The target is a DUF1579 domain-containing protein from Chitinimonas, or possibly one domain of it.

Target sequence: MSMNEAALAEHRWLARLVGEWAYESECDMGPEQGTGKMSGTEIVRPFGDLWVIGEGSYGSGADSWQSIITLGYHIVDKRFVGTFVANTMTHMWVYSGTLEGDTLTLDAEGPDFHSGKTTQYQDILQIQDSASRTLTSRMLTAEGQWVQIMKASYRRKA

Starting nanobody (VHH), numbered sequentially rather than by an antibody scheme: QVQLQESGGGLVQAGGSLRLSCAASGRTFMIFIVGWFRQAPGKEREFVAAVFWSVGSTYNADSVKGRFTISRDNAKNTVSLQMNSLKPEDTAVYYCAADLTIDRPIDDFKYWGQGTQVTVSS

Folding the sequences together gives this model.
Amino acid sequence: MSMNEAALAEHRWLARLVGEWAYESECDMGPEQGTGKMSGTEIVRPFGDLWVIGEGSYGSGADSWQSIITLGYHIVDKRFVGTFVANTMTHMWVYSGTLEGDTLTLDAEGPDFHSGKTTQYQDILQIQDSASRTLTSRMLTAEGQWVQIMKASYRRKA
Amino acid sequence: QVQLQESGGGLVQAGGSLRLSCAASGRTFMIFIVGWFRQAPGKEREFVAAVFWSVGSTYNADSVKGRFTISRDNAKNTVSLQMNSLKPEDTAVYYCAADLTIDRPIDDFKYWGQGTQVTVSS
Repeated sequence: MSMNEAALAEHRWLARLVGEWAYESECDMGPEQGTGKMSGTEIVRPFGDLWVIGEGSYGSGADSWQSIITLGYHIVDKRFVGTFVANTMTHMWVYSGTLEGDTLTLDAEGPDFHSGKTTQYQDILQIQDSASRTLTSRMLTAEGQWVQIMKASYRRKA
Repeated sequence: QVQLQESGGGLVQAGGSLRLSCAASGRTFMIFIVGWFRQAPGKEREFVAAVFWSVGSTYNADSVKGRFTISRDNAKNTVSLQMNSLKPEDTAVYYCAADLTIDRPIDDFKYWGQGTQVTVSS
């Protein structure tokens, strides 16, 4: 009797994230390009056939920080699931997501920085090709408008 | 490790304009969000506007939408608040504040300036 659940197409889609990635935040908006950019590395490893775990490392020396993301697909609920933590914050991001094409939208709840209540967030991961992907984060305002709060580009390391 | 300094406050007649500036120094590359807050005498401090540092997206309180504009100049490590169509109820001490994450409450941002007075006379 096998104890392993068989991988579905959704699990195999997540496996495309496996590898080593160079991270760059998009801090070059405004009149000066390249100023203040942050860079780093994310290593994504399989955890069996049903999950991936990404470990990010950003900055250097005293300014460094790290992250862990877990991603899977829950077969019964037919949704992507996962978590994100960073060593600079105490809020654990818990994901529920949907995949359309090569765009994975991860919904989460998190703190509303000005009210002390919770609001909705989305982390939007897009595979562009075998060597590149992006992550865009946005927050839902009290007025029902999405505000982009972060964008990052990842390139596969040779 | 981030230090913030406001400037540009003063006295202005109702209907007038002012531009506040917030200079950031120290480890500014770690900033995630910068905001303007204000506190009138006898009232709680309230949120005015914020900018998300890396992407430049902005978010304004309803009370100032259409009148105030927050903007960022990463080259100078400054954030500005352009205040137009000022009203006597905009009279307050205005504070610049910054945080390195999004998970802190509004009144618990890690770094705060000392404030600049804005007085709007009718």

All structures and changes in binding described here come from computation, not experiment.

## Mutant 1: S54→Q

S54→Q, in CDR2, ranks better than the starting design and becomes the baseline. The serine rests against target C27, whereas the glutamine hydrogen-bonds to target S25 and to the backbone of E26 and K151. A longer side chain whose amide both donates and accepts hydrogen bonds probably reaches polar groups that serine cannot.

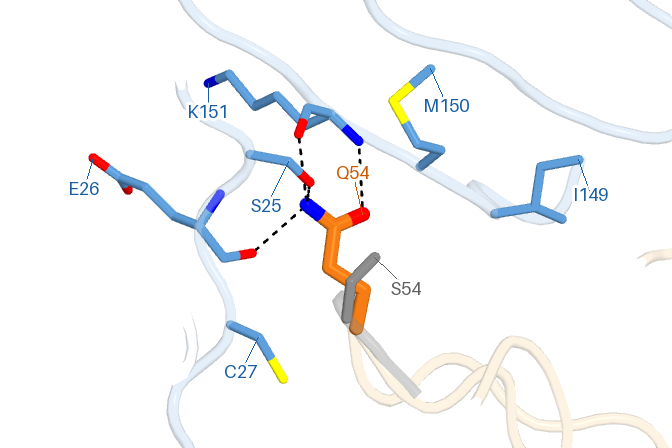
S54→Q near target S25, E26, C27 and K151, with the old side chain in gray, the new one in orange and target residues in blue. Only one of the repeated predictions is pictured each time, with dashes for its possible hydrogen bonds; the discussion ignores those that don't recur across predictions.

## Mutant 2: I102→R

With I102→R in CDR3, predicted affinity rises, and the substitution is kept. Both side chains lie against the target's aromatic W93 and Y121, but arginine adds a salt bridge to target D123. It appears to suit a site where rings neighbor an acid, since its long stem can cover the rings while its charged tip meets the carboxylate.

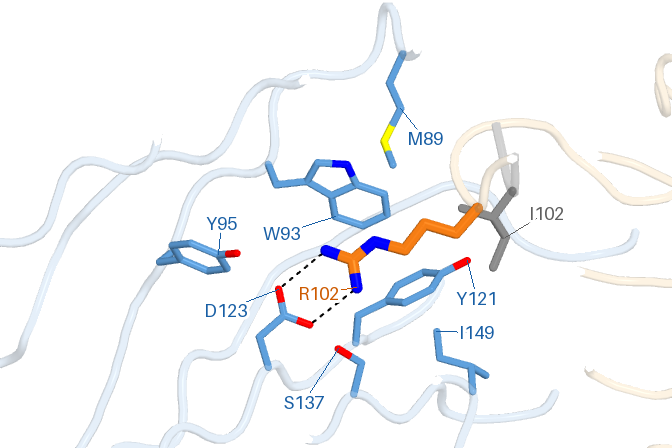
I102→R among target W93, Y121 and D123.

## Mutant 3: R102→N

R102→N comes out behind the baseline in the prediction, so arginine stays. Asparagine still touches target W93 but loses Y121 and the salt bridge to D123, as might be expected of a short, neutral side chain. Elsewhere, binder Y59 trades its hydrogen bond with target E143 for one with H114. Polarity alone seems insufficient at position 102.

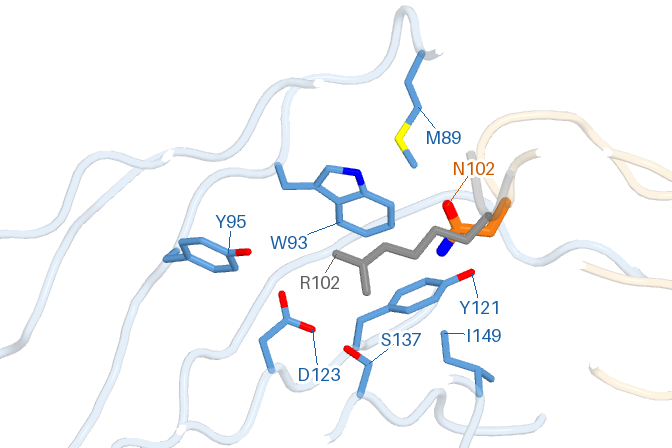
R102→N beside target W93, Y121 and D123.

## Mutant 4: S57→F + R104→Q

S57→F + R104→Q ranks far worse and is discarded. In the baseline, CDR2 S57 hydrogen-bonds to the backbone of target Q148, a strand residue, while CDR3 R104 only grazes target P111. The mutant cannot be placed reliably on the target, so its contacts are unknown. Replacing a small hydrogen-bonding residue with a bulky ring is a plausible cause, but neither substitution is tested alone.

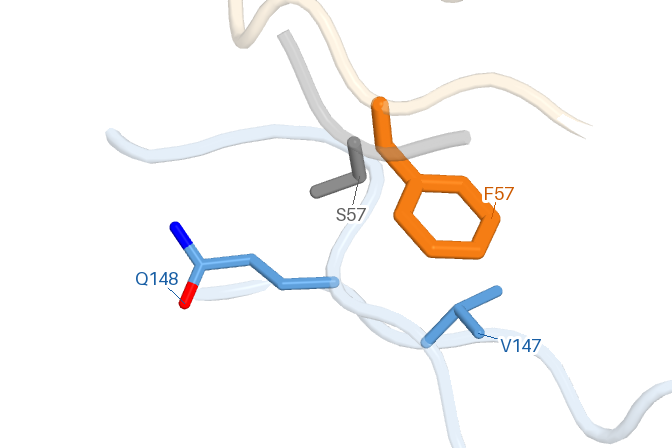
S57→F next to target V147 and Q148.

## Mutant 5: F32→V

The CDR1 substitution F32→V is predicted to destabilize the complex and is not retained. Phenylalanine lies against I149 on a target strand, whereas valine makes no persistent contact with the target. Both are hydrophobic, so the difference is probably one of reach.

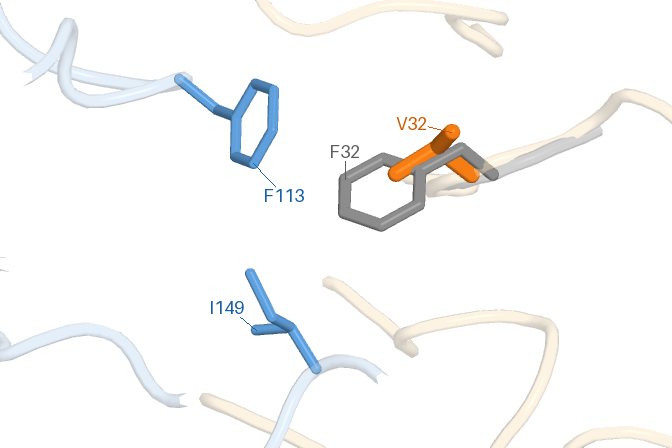
F32→V with target F113 and I149.

## Mutant 6: T28→S

T28→S leaves predicted affinity essentially unchanged, and the baseline stands. Neither threonine nor serine at this CDR1 position engages the target consistently, so removing a methyl group presumably has little to disturb.

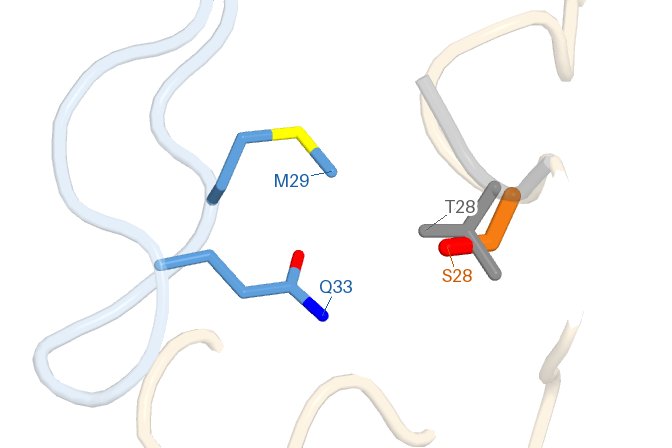
T28→S near target M29 and Q33.

## Mutant 7: T28→S + P105→L

T28→S + P105→L ranks about level with the baseline and is not adopted. Binder S28 just brushes target M29. In CDR3, P105 only skims target P111 and D112, whereas leucine settles against F113 and G116. Binder F29 and Y59 gain contacts with target G36 and M139, respectively, but the hydrogen bonds from binder Q54 to target S25 and from Y59 to target E143 disappear. These gains and losses may cancel.

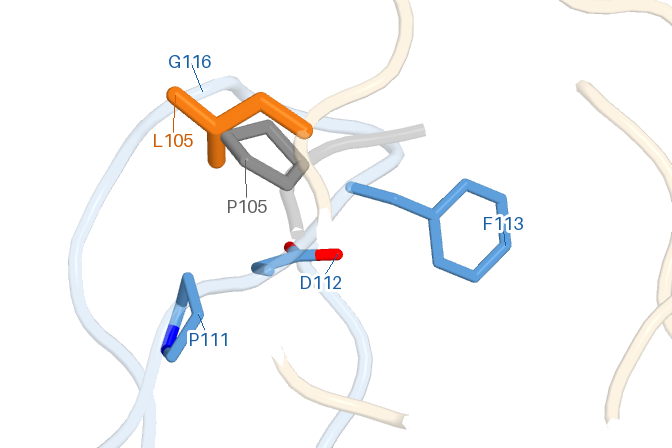
P105→L beside target P111, D112, F113 and G116.

## Mutant 8: M30→R

The prediction changes little with M30→R in CDR1, and methionine remains in the baseline. Methionine contacts target M38 and D63. Arginine keeps the M38 contact and hydrogen-bonds to the backbone of D63, without forming a salt bridge to its side chain. The new bond may only repay the cost of ordering and desolvating a flexible, charged residue.

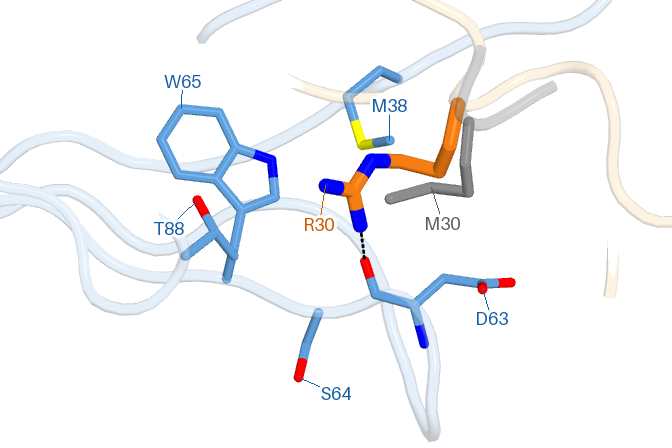
M30→R near target M38, D63 and W65.

## Mutant 9: M30→R + I106→F

M30→R + I106→F is expected to be a stronger binder, and both substitutions enter the baseline. Binder R30 again bonds to the backbone of target D63, and now lies against D63 and W65 instead of M38. In CDR3, phenylalanine contacts target F113, as isoleucine does. Because M30→R alone is neutral, the gain probably depends on F106, by itself or together with R30. Its broad ring may fit F113 better, although its contact partner is unchanged.

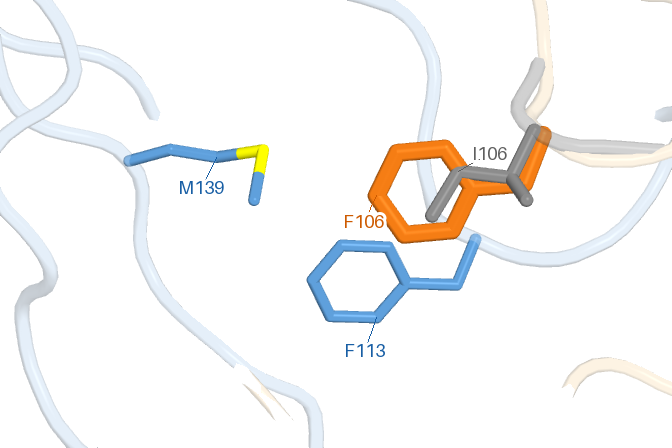
I106→F with target F113 and M139.

## Mutant 10: L100→F + P105→L

L100→F + P105→L, both in CDR3, comes out ahead in the prediction and is carried forward. Position 100 has no lasting target contact as either residue. L105 again replaces proline's glancing contacts with packing against target F113 and G116, and binder Y59 gains target M139. Lost are the side-chain contact of binder F106 with target F113 and the hydrogen bonds of binder Q54 to the target E26 backbone and of Y59 to target E143.

P105→L brings no gain in mutant 7, on an earlier baseline, and L100→F is never tested alone, so neither can take the credit. F100 might help shape the loop, but the contacts do not show this.

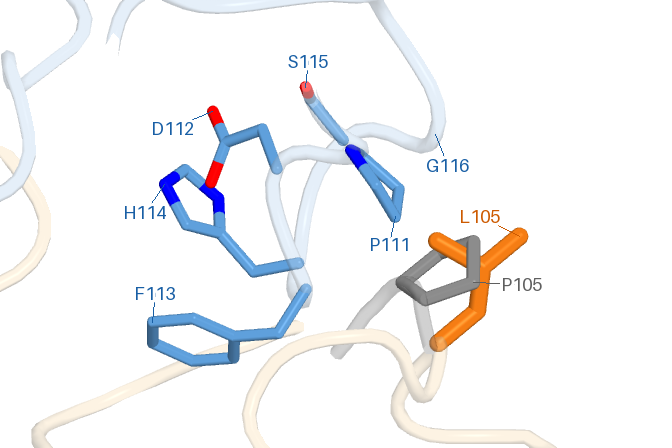
P105→L along the target loop from P111 to G116, including F113.

## Mutant 11: F32→K + T101→L

Predicted affinity falls sharply with F32→K + T101→L, and the baseline is retained. Binder F32 had contacted target I149, and CDR3 T101 had rested on target T88 and M89. Neither replacement holds a contact. The nanobody shifts on the target, with its F29 leaving M38 and D63 and its Y59 losing the hydrogen bond to H114. A charge facing hydrophobic I149 and a larger residue at 101 could each contribute.

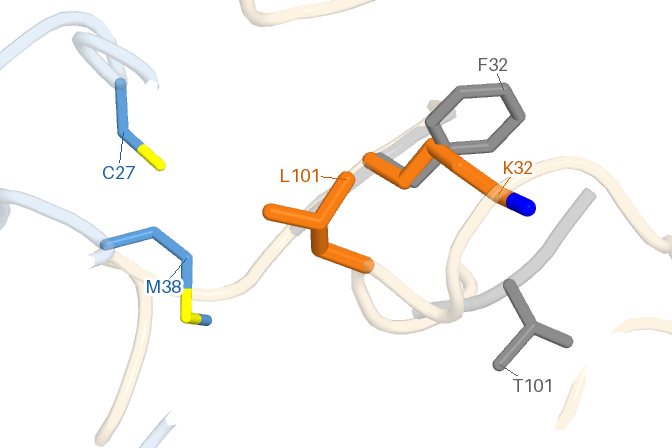
T101→L + F32→K with target C27 and M38, the old binder superimposed on the new pose.

## Mutant 12: V55→L + D103→I

V55→L + D103→I is expected to be a much weaker binder and is dropped. In CDR2, leucine keeps target Q148 and M150 but exchanges I149 for K151. In CDR3, D103 had hydrogen-bonded to the backbone of target T90 and H91 while touching M89, H91 and P111. The isoleucine side chain cannot make such bonds and lies against W93 and Y121 instead. The binding pose moves, and binder T101 loses target T88 and M89. Loss of the aspartate anchor is a likely explanation, though the two substitutions are not separated.

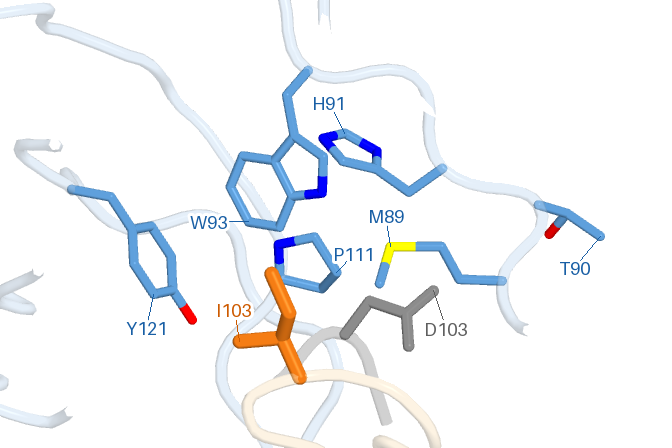
D103→I among target T90, H91, W93 and Y121.

## Mutant 13: A50→L

A50→L, in CDR2, ranks worse, so alanine is kept. The alanine methyl sits against target F113, but the larger leucine makes no stable target contact. Binder F47 and Y59 also lose F113, while F52 and F106 gain it. This rearrangement suggests that the binder's pocket around F113 has little room for extra bulk.

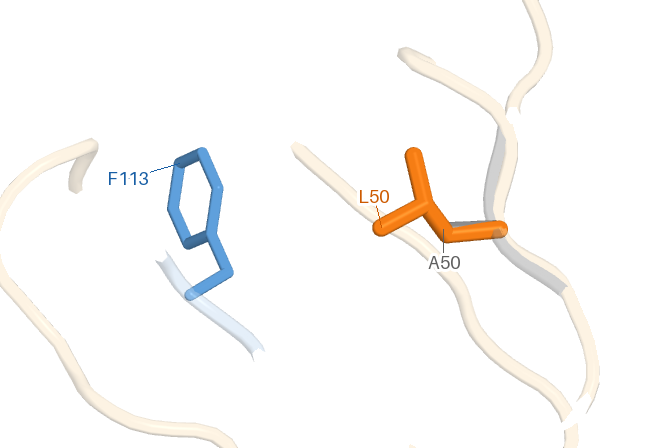
A50→L beside target F113.

## Mutant 14: R102→I + L105→G

R102→I + L105→G is predicted to destabilize the complex greatly and is set aside. Isoleucine keeps target W93 and Y121 and adds F113, but gives up M89 and the salt bridge to D123. Glycine scarcely reaches F113 and loses G116. The cost of removing arginine agrees with mutants 2 and 3. Glycine may add to it by removing packing and loosening CDR3, but its share is unknown.

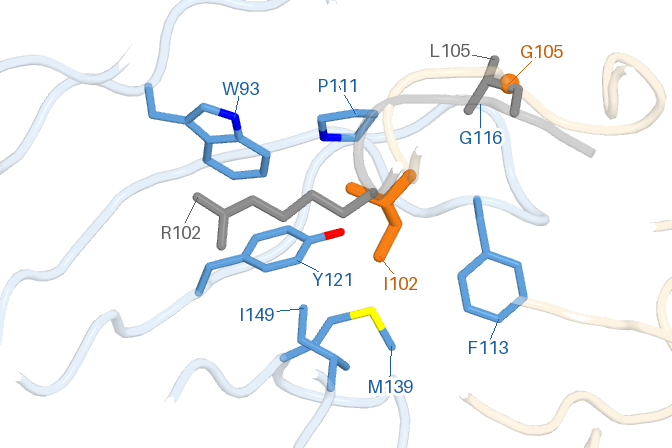
R102→I + L105→G with target W93, F113, G116 and Y121.

## Mutant 15: F32→P + F52→G

F32→P + F52→G falls far behind in the prediction and is not kept. In the baseline, binder F32 and CDR2 F52 both meet target I149, and F52 also covers V147. No dependable binding arrangement emerges for the mutant. Removing both rings probably uncovers this hydrophobic strand surface, and proline and glycine may also alter the loop conformations.

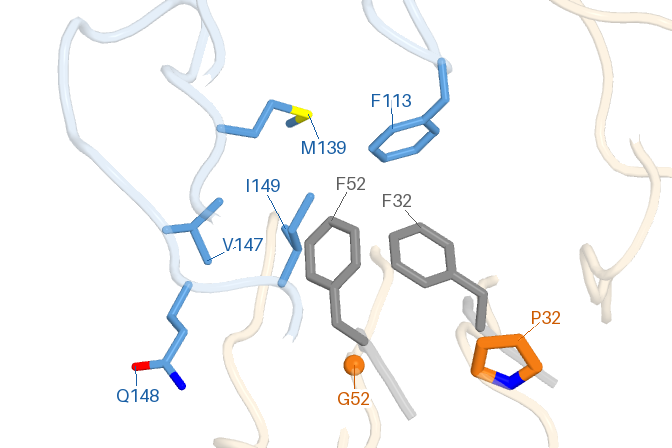
F52→G + F32→P near target V147 and I149, with the mutant superimposed on the earlier design's pose.

## Mutant 16: T101→G

With T101→G, predicted affinity falls, and threonine is retained. Threonine fits against target T88 and M89, whereas glycine only brushes M89 and F113. New contacts of binder R27 with target D63 and binder F52 with target F113 do not compensate. Since leucine also loses T88 and M89 in mutant 11, a compact side chain may fit best here.

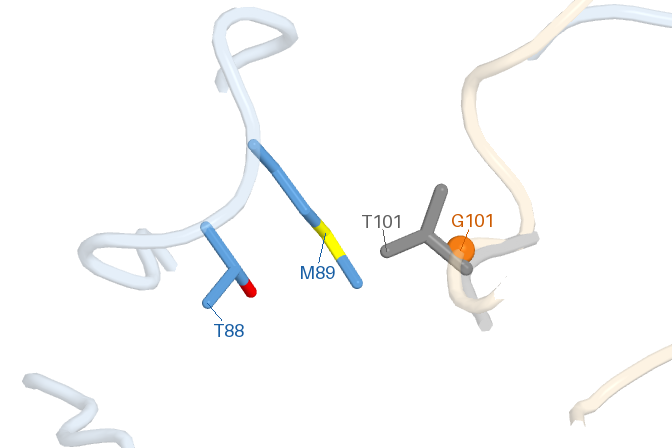
T101→G next to target T88 and M89.

## Mutant 17: V55→A + F106→M

V55→A + F106→M is expected to bind about as well as the baseline, which remains in place. Alanine preserves valine's contacts with target Q148, I149 and M150. Methionine, like phenylalanine, touches target H114 and makes a main-chain hydrogen bond with the F113 backbone, an interaction that needs no particular side chain. Binder Y59 regains its bond to target E143. The conserved contacts probably explain the tolerance.

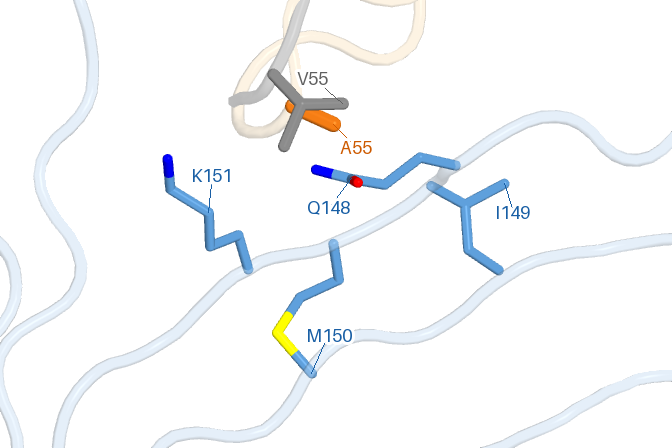
V55→A along target Q148, I149, M150 and K151.

## Mutant 18: R27→S + F32→T

R27→S + F32→T, both in CDR1, ranks far worse and is not adopted. The salt bridge from binder R27 to target D63 is lost, as is the contact of F32 with target I149, and neither smaller residue finds a regular partner. CDR3 also suffers, with T101 leaving target T88 and M89 and R102 leaving W93. The F32 loss echoes mutant 5, but the contribution of R27→S is not isolated.

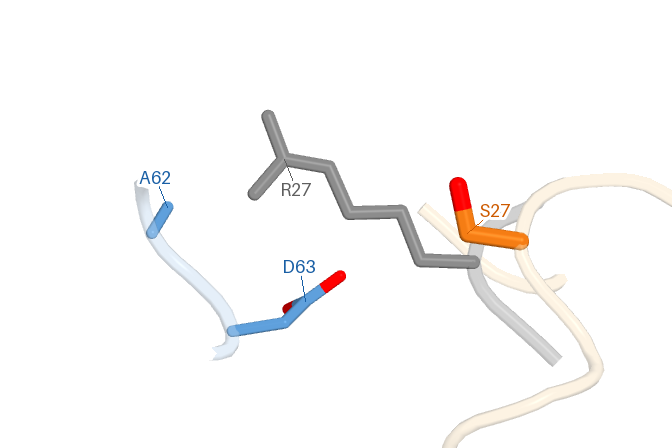
R27→S near target A62 and D63.

## Final design and target preferences

The best design is mutant 10, which ranks far better than the start and has a confidently predicted interface. It carries M30→R, S54→Q, L100→F, I102→R, P105→L and I106→F.

Final sequence: QVQLQESGGGLVQAGGSLRLSCAASGRTFRIFIVGWFRQAPGKEREFVAAVFWQVGSTYNADSVKGRFTISRDNAKNTVSLQMNSLKPEDTAVYYCAADFTRDRLFDDFKYWGQGTQVTVSS

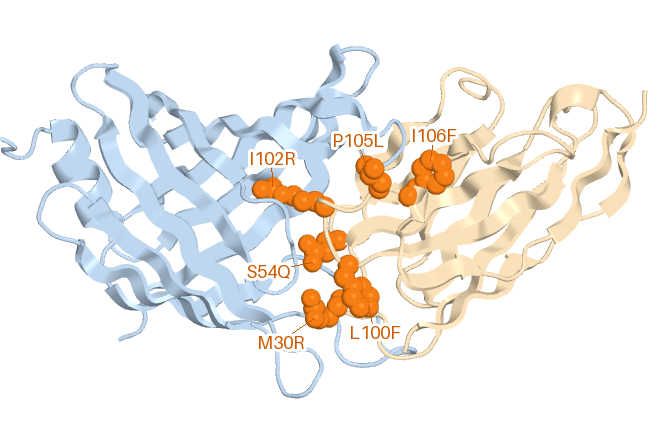
The whole final complex, with the target in pale blue, the binder in pale orange and side chains that differ from the start as orange spheres.

The predictions favor a close-fitting, largely hydrophobic pocket for target F113 and neighboring H114, formed by binder I33, F47, A50, Y59, L105, F106 and F109. Position 50 does better with alanine than leucine, while 106 tolerates methionine, at least alongside A55. On the target strand from V147 to M150, the favored design offers aromatic rings at binder 32 and 52, a small nonpolar residue at 55 and a backbone hydrogen bond from S57.

The clearest polar preference is for arginine at binder 102, which spans target W93 and Y121 to reach D123. Beside it, the predictions favor a compact threonine at 101 against target T88 and M89, and probably aspartate at 103 for the T90 and H91 backbone. Binder R27 and R30 engage target D63, though neither shows a benefit in isolation. Glutamine at 54 helps when introduced, but its hydrogen bonds do not persist in the final model.

The predictions argue against shrinking F32, enlarging A50, stripping the side chain from T101, or giving up the reach and charge of R102. Replacing R27, F52, S57 or D103 also looks risky, although that evidence comes only from paired substitutions.